Designing a minibinder for prefoldin subunit 2

How can a small protein grip a surface that mixes greasy side chains, charged groups and exposed backbone? This site on prefoldin subunit 2 from Apocrita presents all three across its helices, strands and loops, and each calls for different chemistry from a partner.

Target sequence: MASDKKSGKSAKSTKSTTEILSEFQMLRNEQRAMANKLSEMEMGLNEHKTVIDTLKNVDPKRKCYRMTGGVLCECIVEDVMPALVTNKEQLIKVIDNLNEQLTKKGIEINEFKEKHNITIQHDMQQPQR

Starting binder sequence: MPTEEEKRAARRELRRLQRRFLKRLLRGDPSSAITPEELREAMRLAEIAGIEDAFIGPPPKPQ

Folding the sequences together gives this model.
């Protein structure tokens, strides 16, 4: 069928180029948001590691201050250590999960690019106009 | 109401203060006390960021 309606397909004219670009940008915005969140959590994990390692070198009975619920509380180093370790463990789990989500989002974006790549791959990779 | 960007900035500044407070905890001498100004700053940043367990540091007075 040399001149069937299927031969007239073009992503530029068949599916609005504006709609495709909008969907692509939404996917990229989601990916950026995940990457930003991952970066913040990795910084938080590194901070927890540093705090824990430092407190191991401080007298366990040493008094310290920490902020809880907007209130300053006097506490003892040994009493805060279990909470810090628990928070570190939770951060590791969340970071692992977010890494998995970020990988899946990257695959989703690549599949979107390939699906529409016949007519819009150049537009997605380069500013057009 | 703080914006999301203001909250992120407050978290960054709080992390910087936290590292300073940790160095003082490690030293442990009387000059390591948190000043009233530093304490107010840390509390203000924590409120902006909405963080419940915002920091840990040496007492505001040595001893």
């Amino acid at each position: 069928m040399a001149s069937d309606k299927k031969s007239g397909k073009s992503a530029k004219s068949t599916k609005s180029t504006t709609e495709i670009l909008s969907e692509f940008q939404m996917l990229r915005n989601e990916q950026r948001a995940m990457a930003n969140k991952l970066s913040e959590m990795e910084m938080g994990l590194n901070e927890h590691k540093t705090v824990i390692d430092t407190l191991k070198n401080v007298d366990p009975k040493r008094k310290c201050y920490r902020m809880t619920g907007g209130v300053l509380c006097e506490c003892i180093v040994e009493d805060v250590m279990p909470a810090l370790v628990t928070n570190k463990e939770q951060l590791i789990k969340v970071i692992d999960n977010l890494n998995e989500q970020l990988t899946k989002k990257g695959i989703e974006i690549n599949e979107f690019k390939e699906k529409h790549n016949i007519t819009i791959q150049h537009d997605m990779q380069q500013p057009q106009r | 109401m703080p914006t999301e960007e203001e909250k992120r900035a407050a978290r960054r500044e709080l992390r910087r203060l936290q590292r300073r407070f940790l160095k003082r905890l490690l030293r442990g001498d009387p000059s390591s006390a948190i000043t009233p100004e530093e304490l107010r700053e840390a509390m203000r940043l924590a409120e902006i960021a909405g963080i419940e367990d915002a920091f840990i540091g040496p007492p505001p007075k040595p001893q």

The 63-residue binder begins with its first helix against target Glu47, Val51 and Thr54, its second against target Met67 and Leu72, and a short strand paired with the backbone of target Tyr65 and Met67. All structures, gains, losses and neutral effects here are computed estimates, not measurements. Every mutation is in the binder, and each variant is built from and compared with the best design so far.

Would a variant with glutamine in place of Gly57 and threonine in place of Pro58 be a stronger or a weaker candidate for binding? Much weaker, by prediction. Binder Gly57 makes a backbone hydrogen bond with target Tyr65, which the neighboring proline only grazes. The variant cannot be placed reliably on the target. The end of the strand may need glycine's small size or proline's rigidity, but the two effects cannot be separated.

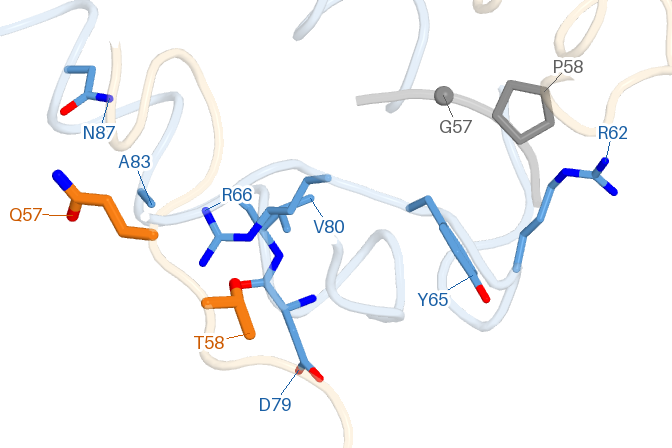
Glutamine in place of Gly57 and threonine in place of Pro58, overlaid on the earlier pose, with old side chains gray, new ones orange and target residues, including Tyr65 and Val80, blue. In every panel, a dashed line is a polar contact in that particular model; the text goes by what most predictions agree on, which may be fewer bonds.

Which way does methionine in place of Leu25 shift affinity? Upward; predicted affinity rises. On the first helix, leucine only skims target Leu55, Val58, Arg62 and Cys64. Methionine nestles against all four and makes a backbone hydrogen bond to Arg62, while binder Ser32 also gains a bond to that arginine. The longer, unbranched chain probably reaches farther into this largely nonpolar patch. Met25 is carried forward.

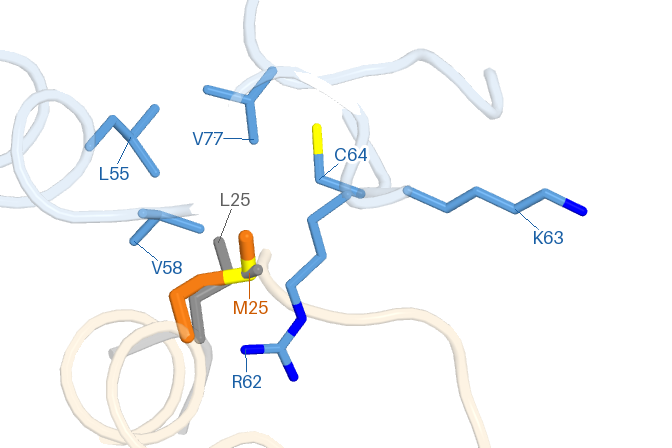
Methionine in place of Leu25, with target Leu55, Val58, Arg62 and Cys64.

Is it true that phenylalanine in place of Met25, with glutamate in place of Gly28, would impair recognition? True; recognition is predicted to suffer greatly. The ring keeps methionine's partners, and the glutamate, in the following loop, brushes target Asn57, Val58 and Arg62. Binder Arg15 loses contact with target Met43, but these small changes do not explain so large a drop.

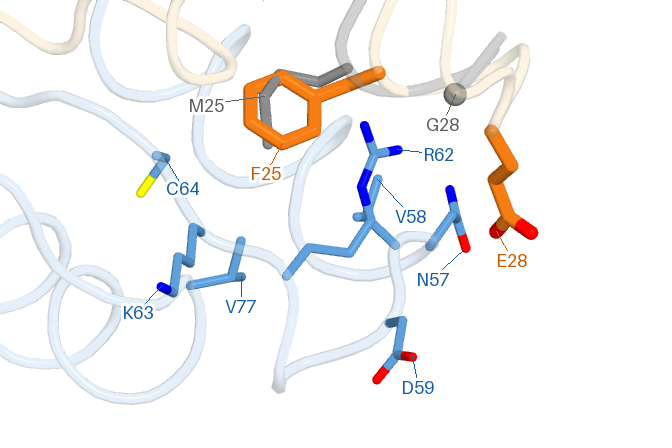
Phenylalanine in place of Met25 and glutamate in place of Gly28, with target Val58, Asp59 and Arg62.

Would asparagine in place of Asp53 and glutamate in place of Ala54 make a stronger or a weaker candidate? Weaker, the prediction suggests. The original strand residues hydrogen-bond to the backbone of target Gly69 and Met67, respectively. Neither replacement keeps its bond, and binder Glu52 loses its own to Gly69, although binder Phe55 gains one to Met67. The strand pairing appears to rearrange unfavorably.

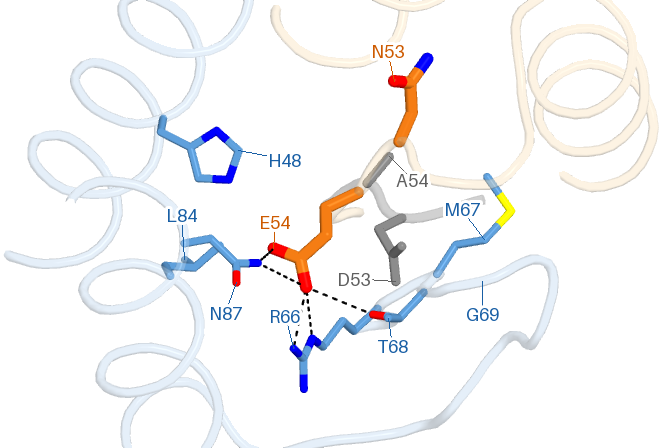
Asparagine in place of Asp53 and glutamate in place of Ala54, with target His48, Met67 and Gly69.

In which direction does valine in place of Asp53 move affinity? Sharply downward, as modelled. Valine's side chain cannot accept a hydrogen bond from the backbone of target Gly69, and no dependable binding arrangement emerges. This single mutation suggests that aspartate helps anchor the start of the strand.

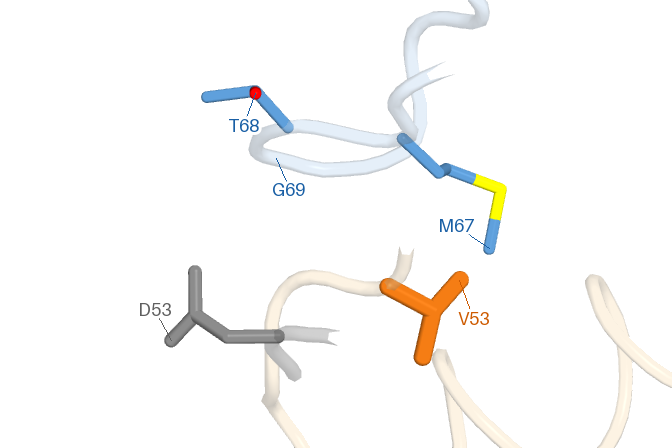
Valine in place of Asp53, with target Met67, Thr68 and Gly69.

Is it true that valine in place of Phe55 would impair recognition? True; predicted recognition declines. From the strand, phenylalanine lies against target Val51, Leu55 and Cys64. Valine keeps Val51 and finds target Leu84 but gives up the other two, so it is probably too small to span the patch.

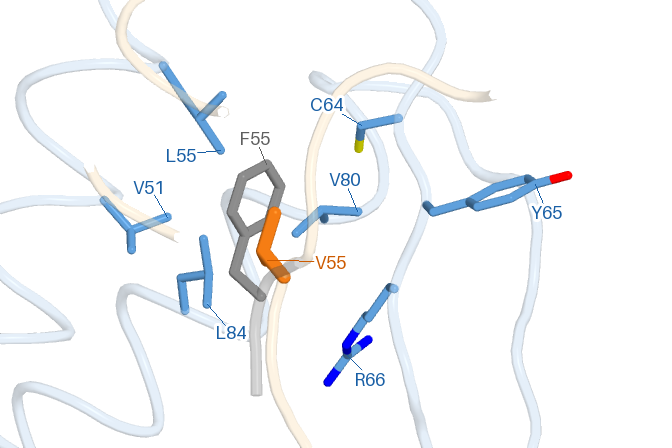
Valine in place of Phe55, with target Val51, Leu55, Cys64 and Leu84.

Would lysine in place of Leu22 and glutamine in place of Met25 strengthen or weaken binding? It is predicted to weaken greatly. Binder Leu22 rests on target Thr50, Val51 and Thr54, one helical turn from Met25. With both replaced, the binder has no convincing placement, plausibly because polar groups are costly to bury on this face.

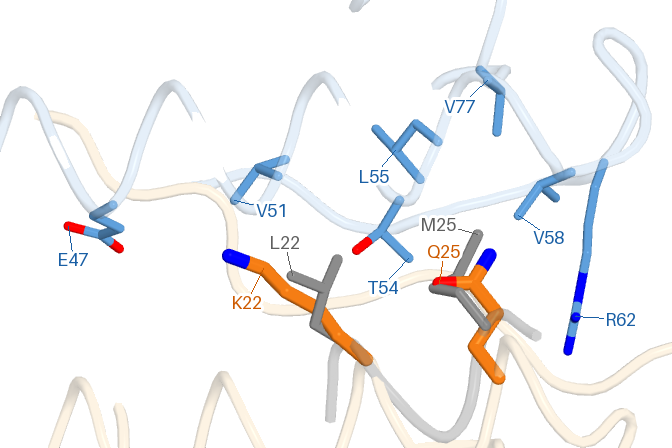
Lysine in place of Leu22 and glutamine in place of Met25, overlaid on the earlier pose, with target Val51, Thr54 and Leu55.

Which way does alanine in place of Met25 shift affinity? Far downward, by prediction. Methionine's fit against target Leu55, Val58, Arg62 and Cys64 gives way to an uncertain binding position. Alanine suits helices well, so the likely problem is lost side-chain reach.

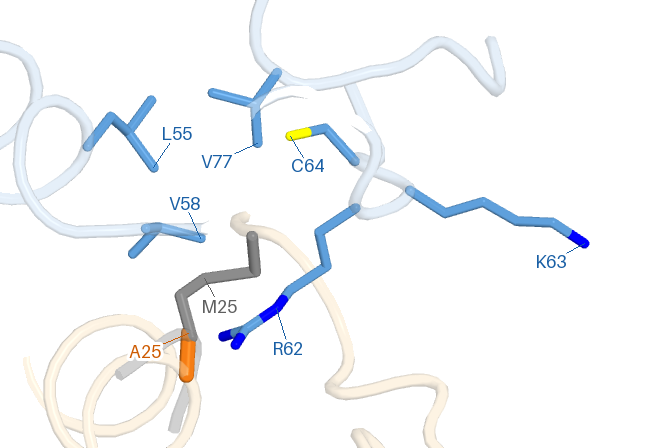
Alanine in place of Met25, with target Leu55, Val58 and Cys64.

Is it true that aspartate in place of Gly28, with threonine in place of Ala54, would impair recognition? Not true; predicted recognition improves. Where glycine hardly meets target Arg62, aspartate lies against it and forms a salt bridge, despite the nearby negative charge of target Asp59. Threonine, generally comfortable in strands, preserves the backbone bond to target Met67. Either mutation or both may help, and both are carried forward.

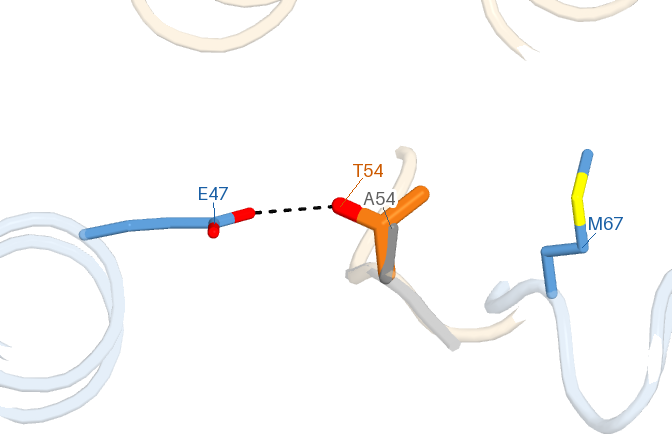
Threonine in place of Ala54, with target Glu47 and Met67.

Would tyrosine in place of Phe55 give a stronger or a weaker candidate? Much weaker, as computed. Both rings contact target Val51, Leu55 and Cys64, so the contacts offer no explanation. One possibility is that the added hydroxyl fits poorly in these nonpolar surroundings.

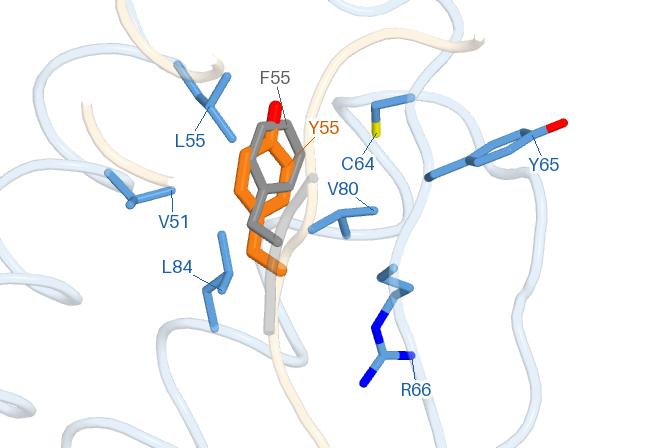
Tyrosine in place of Phe55, with target Val51, Leu55 and Cys64.

Where does affinity go with tryptophan in place of Leu22 and glutamate in place of Ser32? Downward, in the prediction. Tryptophan retains target Thr50 and Val51 but trades target Thr54 for Glu47. Glutamate finds no lasting partner, and the hydrogen bonds from binder Ser32 and Arg27 to target Arg62 disappear. Either the bulkier helix face or the altered loop could be responsible.

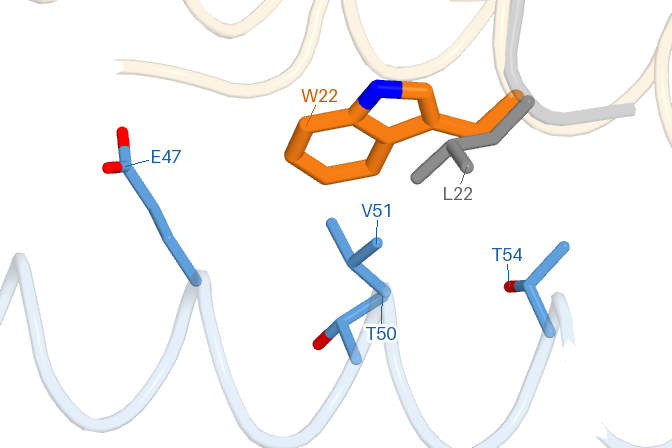
Tryptophan in place of Leu22, with target Glu47, Thr50, Val51 and Thr54.

Is it true that isoleucine in place of both Arg11 and Gly57 would impair recognition? True, and the predicted loss is large. Binder position 11 gives up only faint contacts with the target helix. At position 57, the backbone bond to target Tyr65 goes, as do bonds from binder Glu52 and Asp53 to target Gly70 and Gly69. A branched side chain may disturb the whole strand, though neither mutation is tested alone.

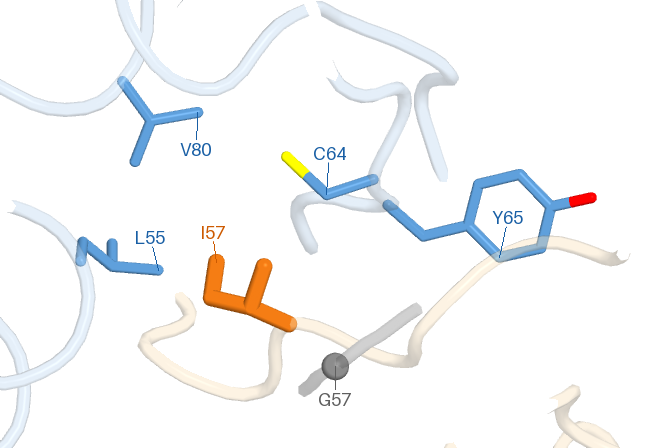
Isoleucine in place of Gly57, with target Cys64, Tyr65 and Val80.

Would glutamine in place of Glu52 make a stronger or a weaker candidate? Neither; it is predicted to be about equivalent. This loop residue keeps its backbone bonds to target Gly69 and Gly70, suggesting that its charge matters little.

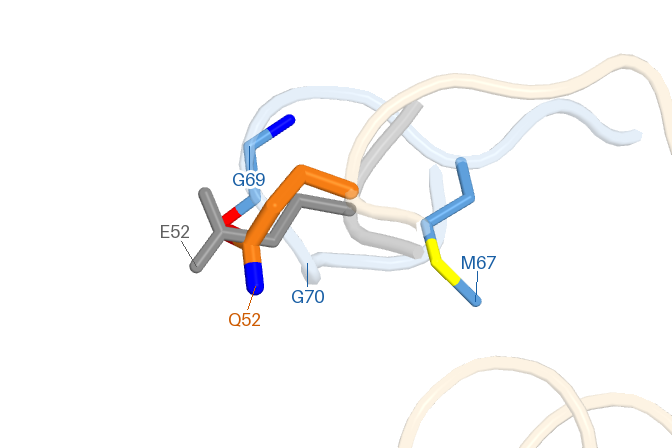
Glutamine in place of Glu52, with target Gly69 and Gly70.

Which way does methionine in place of Phe55 shift affinity? Steeply downward, as modelled. Methionine keeps target Cys64 but loses Val51 and Leu55. A flexible nonpolar chain apparently cannot stand in for the broad, flat ring.

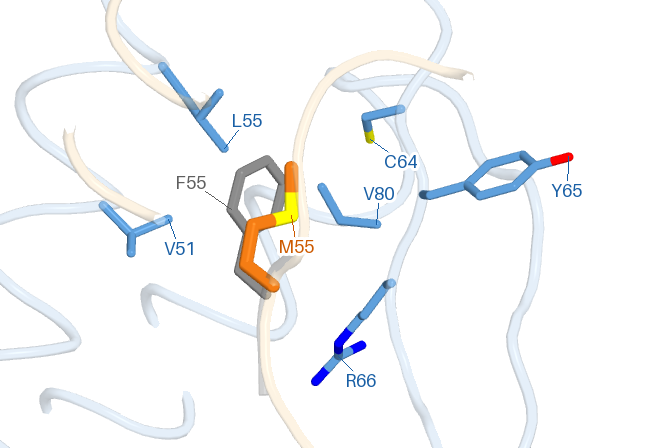
Methionine in place of Phe55, with target Val51, Leu55 and Cys64.

Is it true that phenylalanine in place of Arg11, with alanine in place of Pro58, would impair recognition? True; predicted recognition falls. Phenylalanine settles on target Met43, which arginine only brushes, and alanine stays as peripheral as proline. However, binder Arg24 and Arg27 lose their backbone bonds to target Arg62, and binder Met25 loses target Cys64. These losses may outweigh the new packing.

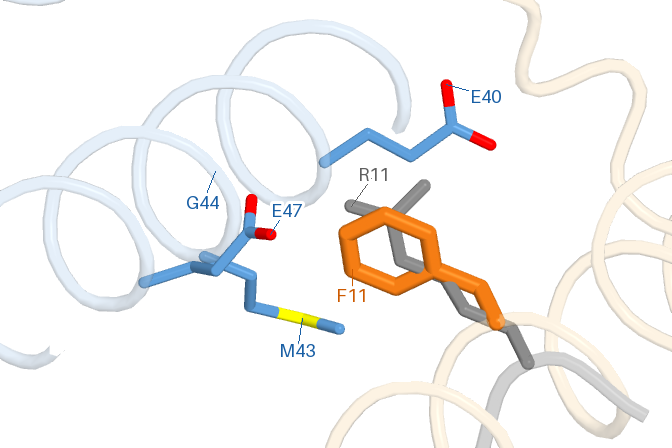
Phenylalanine in place of Arg11, with target Glu40, Met43 and Glu47.

Would glutamine in place of Asp28 strengthen or weaken binding? Neither; predicted binding stays about level, and aspartate is retained. Glutamine still rests against target Arg62 but has neither the salt bridge nor a negative charge beside target Asp59. Lost attraction and relieved repulsion may cancel, or this position may contribute little.

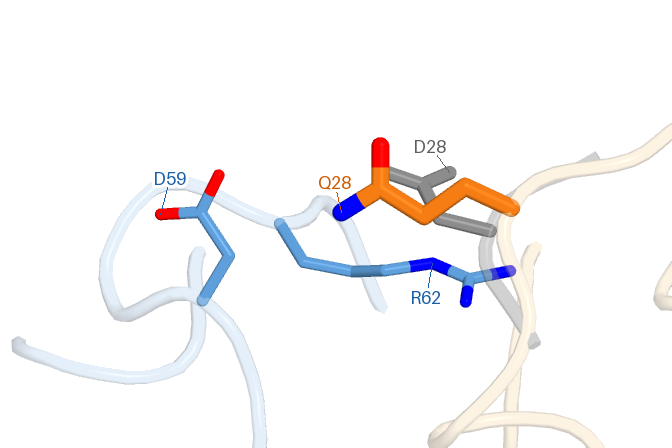
Glutamine in place of Asp28, with target Asp59 and Arg62.

The best design overall has methionine in place of Leu25, aspartate in place of Gly28 and threonine in place of Ala54. It is predicted to be a far better candidate than the start, and its interface is modelled with confidence.

Final binder sequence: MPTEEEKRAARRELRRLQRRFLKRMLRDDPSSAITPEELREAMRLAEIAGIEDTFIGPPPKPQ

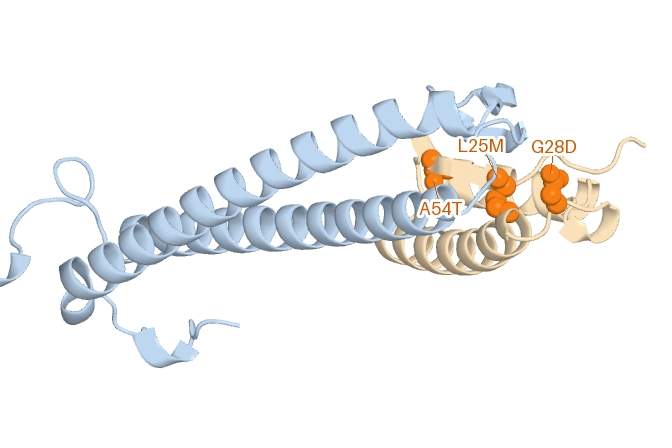
The final complex, with the target pale blue, the binder pale orange and the side chains that differ from the start as orange spheres.

For this target, the predictions favor a closely fitted nonpolar center: binder Leu22, a long, flexible Met25 and the plain aromatic ring of Phe55. Beside it, they favor a strand hydrogen-bonded to target Tyr65, Met67 and Gly69, with aspartate at binder position 53 and probably glycine at 57. Target Arg62 is best served by bonds from the binder's backbone and Ser32, while charge appears optional at binder positions 28 and 52. They argue against shortening Met25, replacing Phe55 even with tyrosine, or putting valine at 53. Less certainly, since the mutations come in pairs, they also disfavor polar or bulky aromatic residues at binder positions 22 and 25.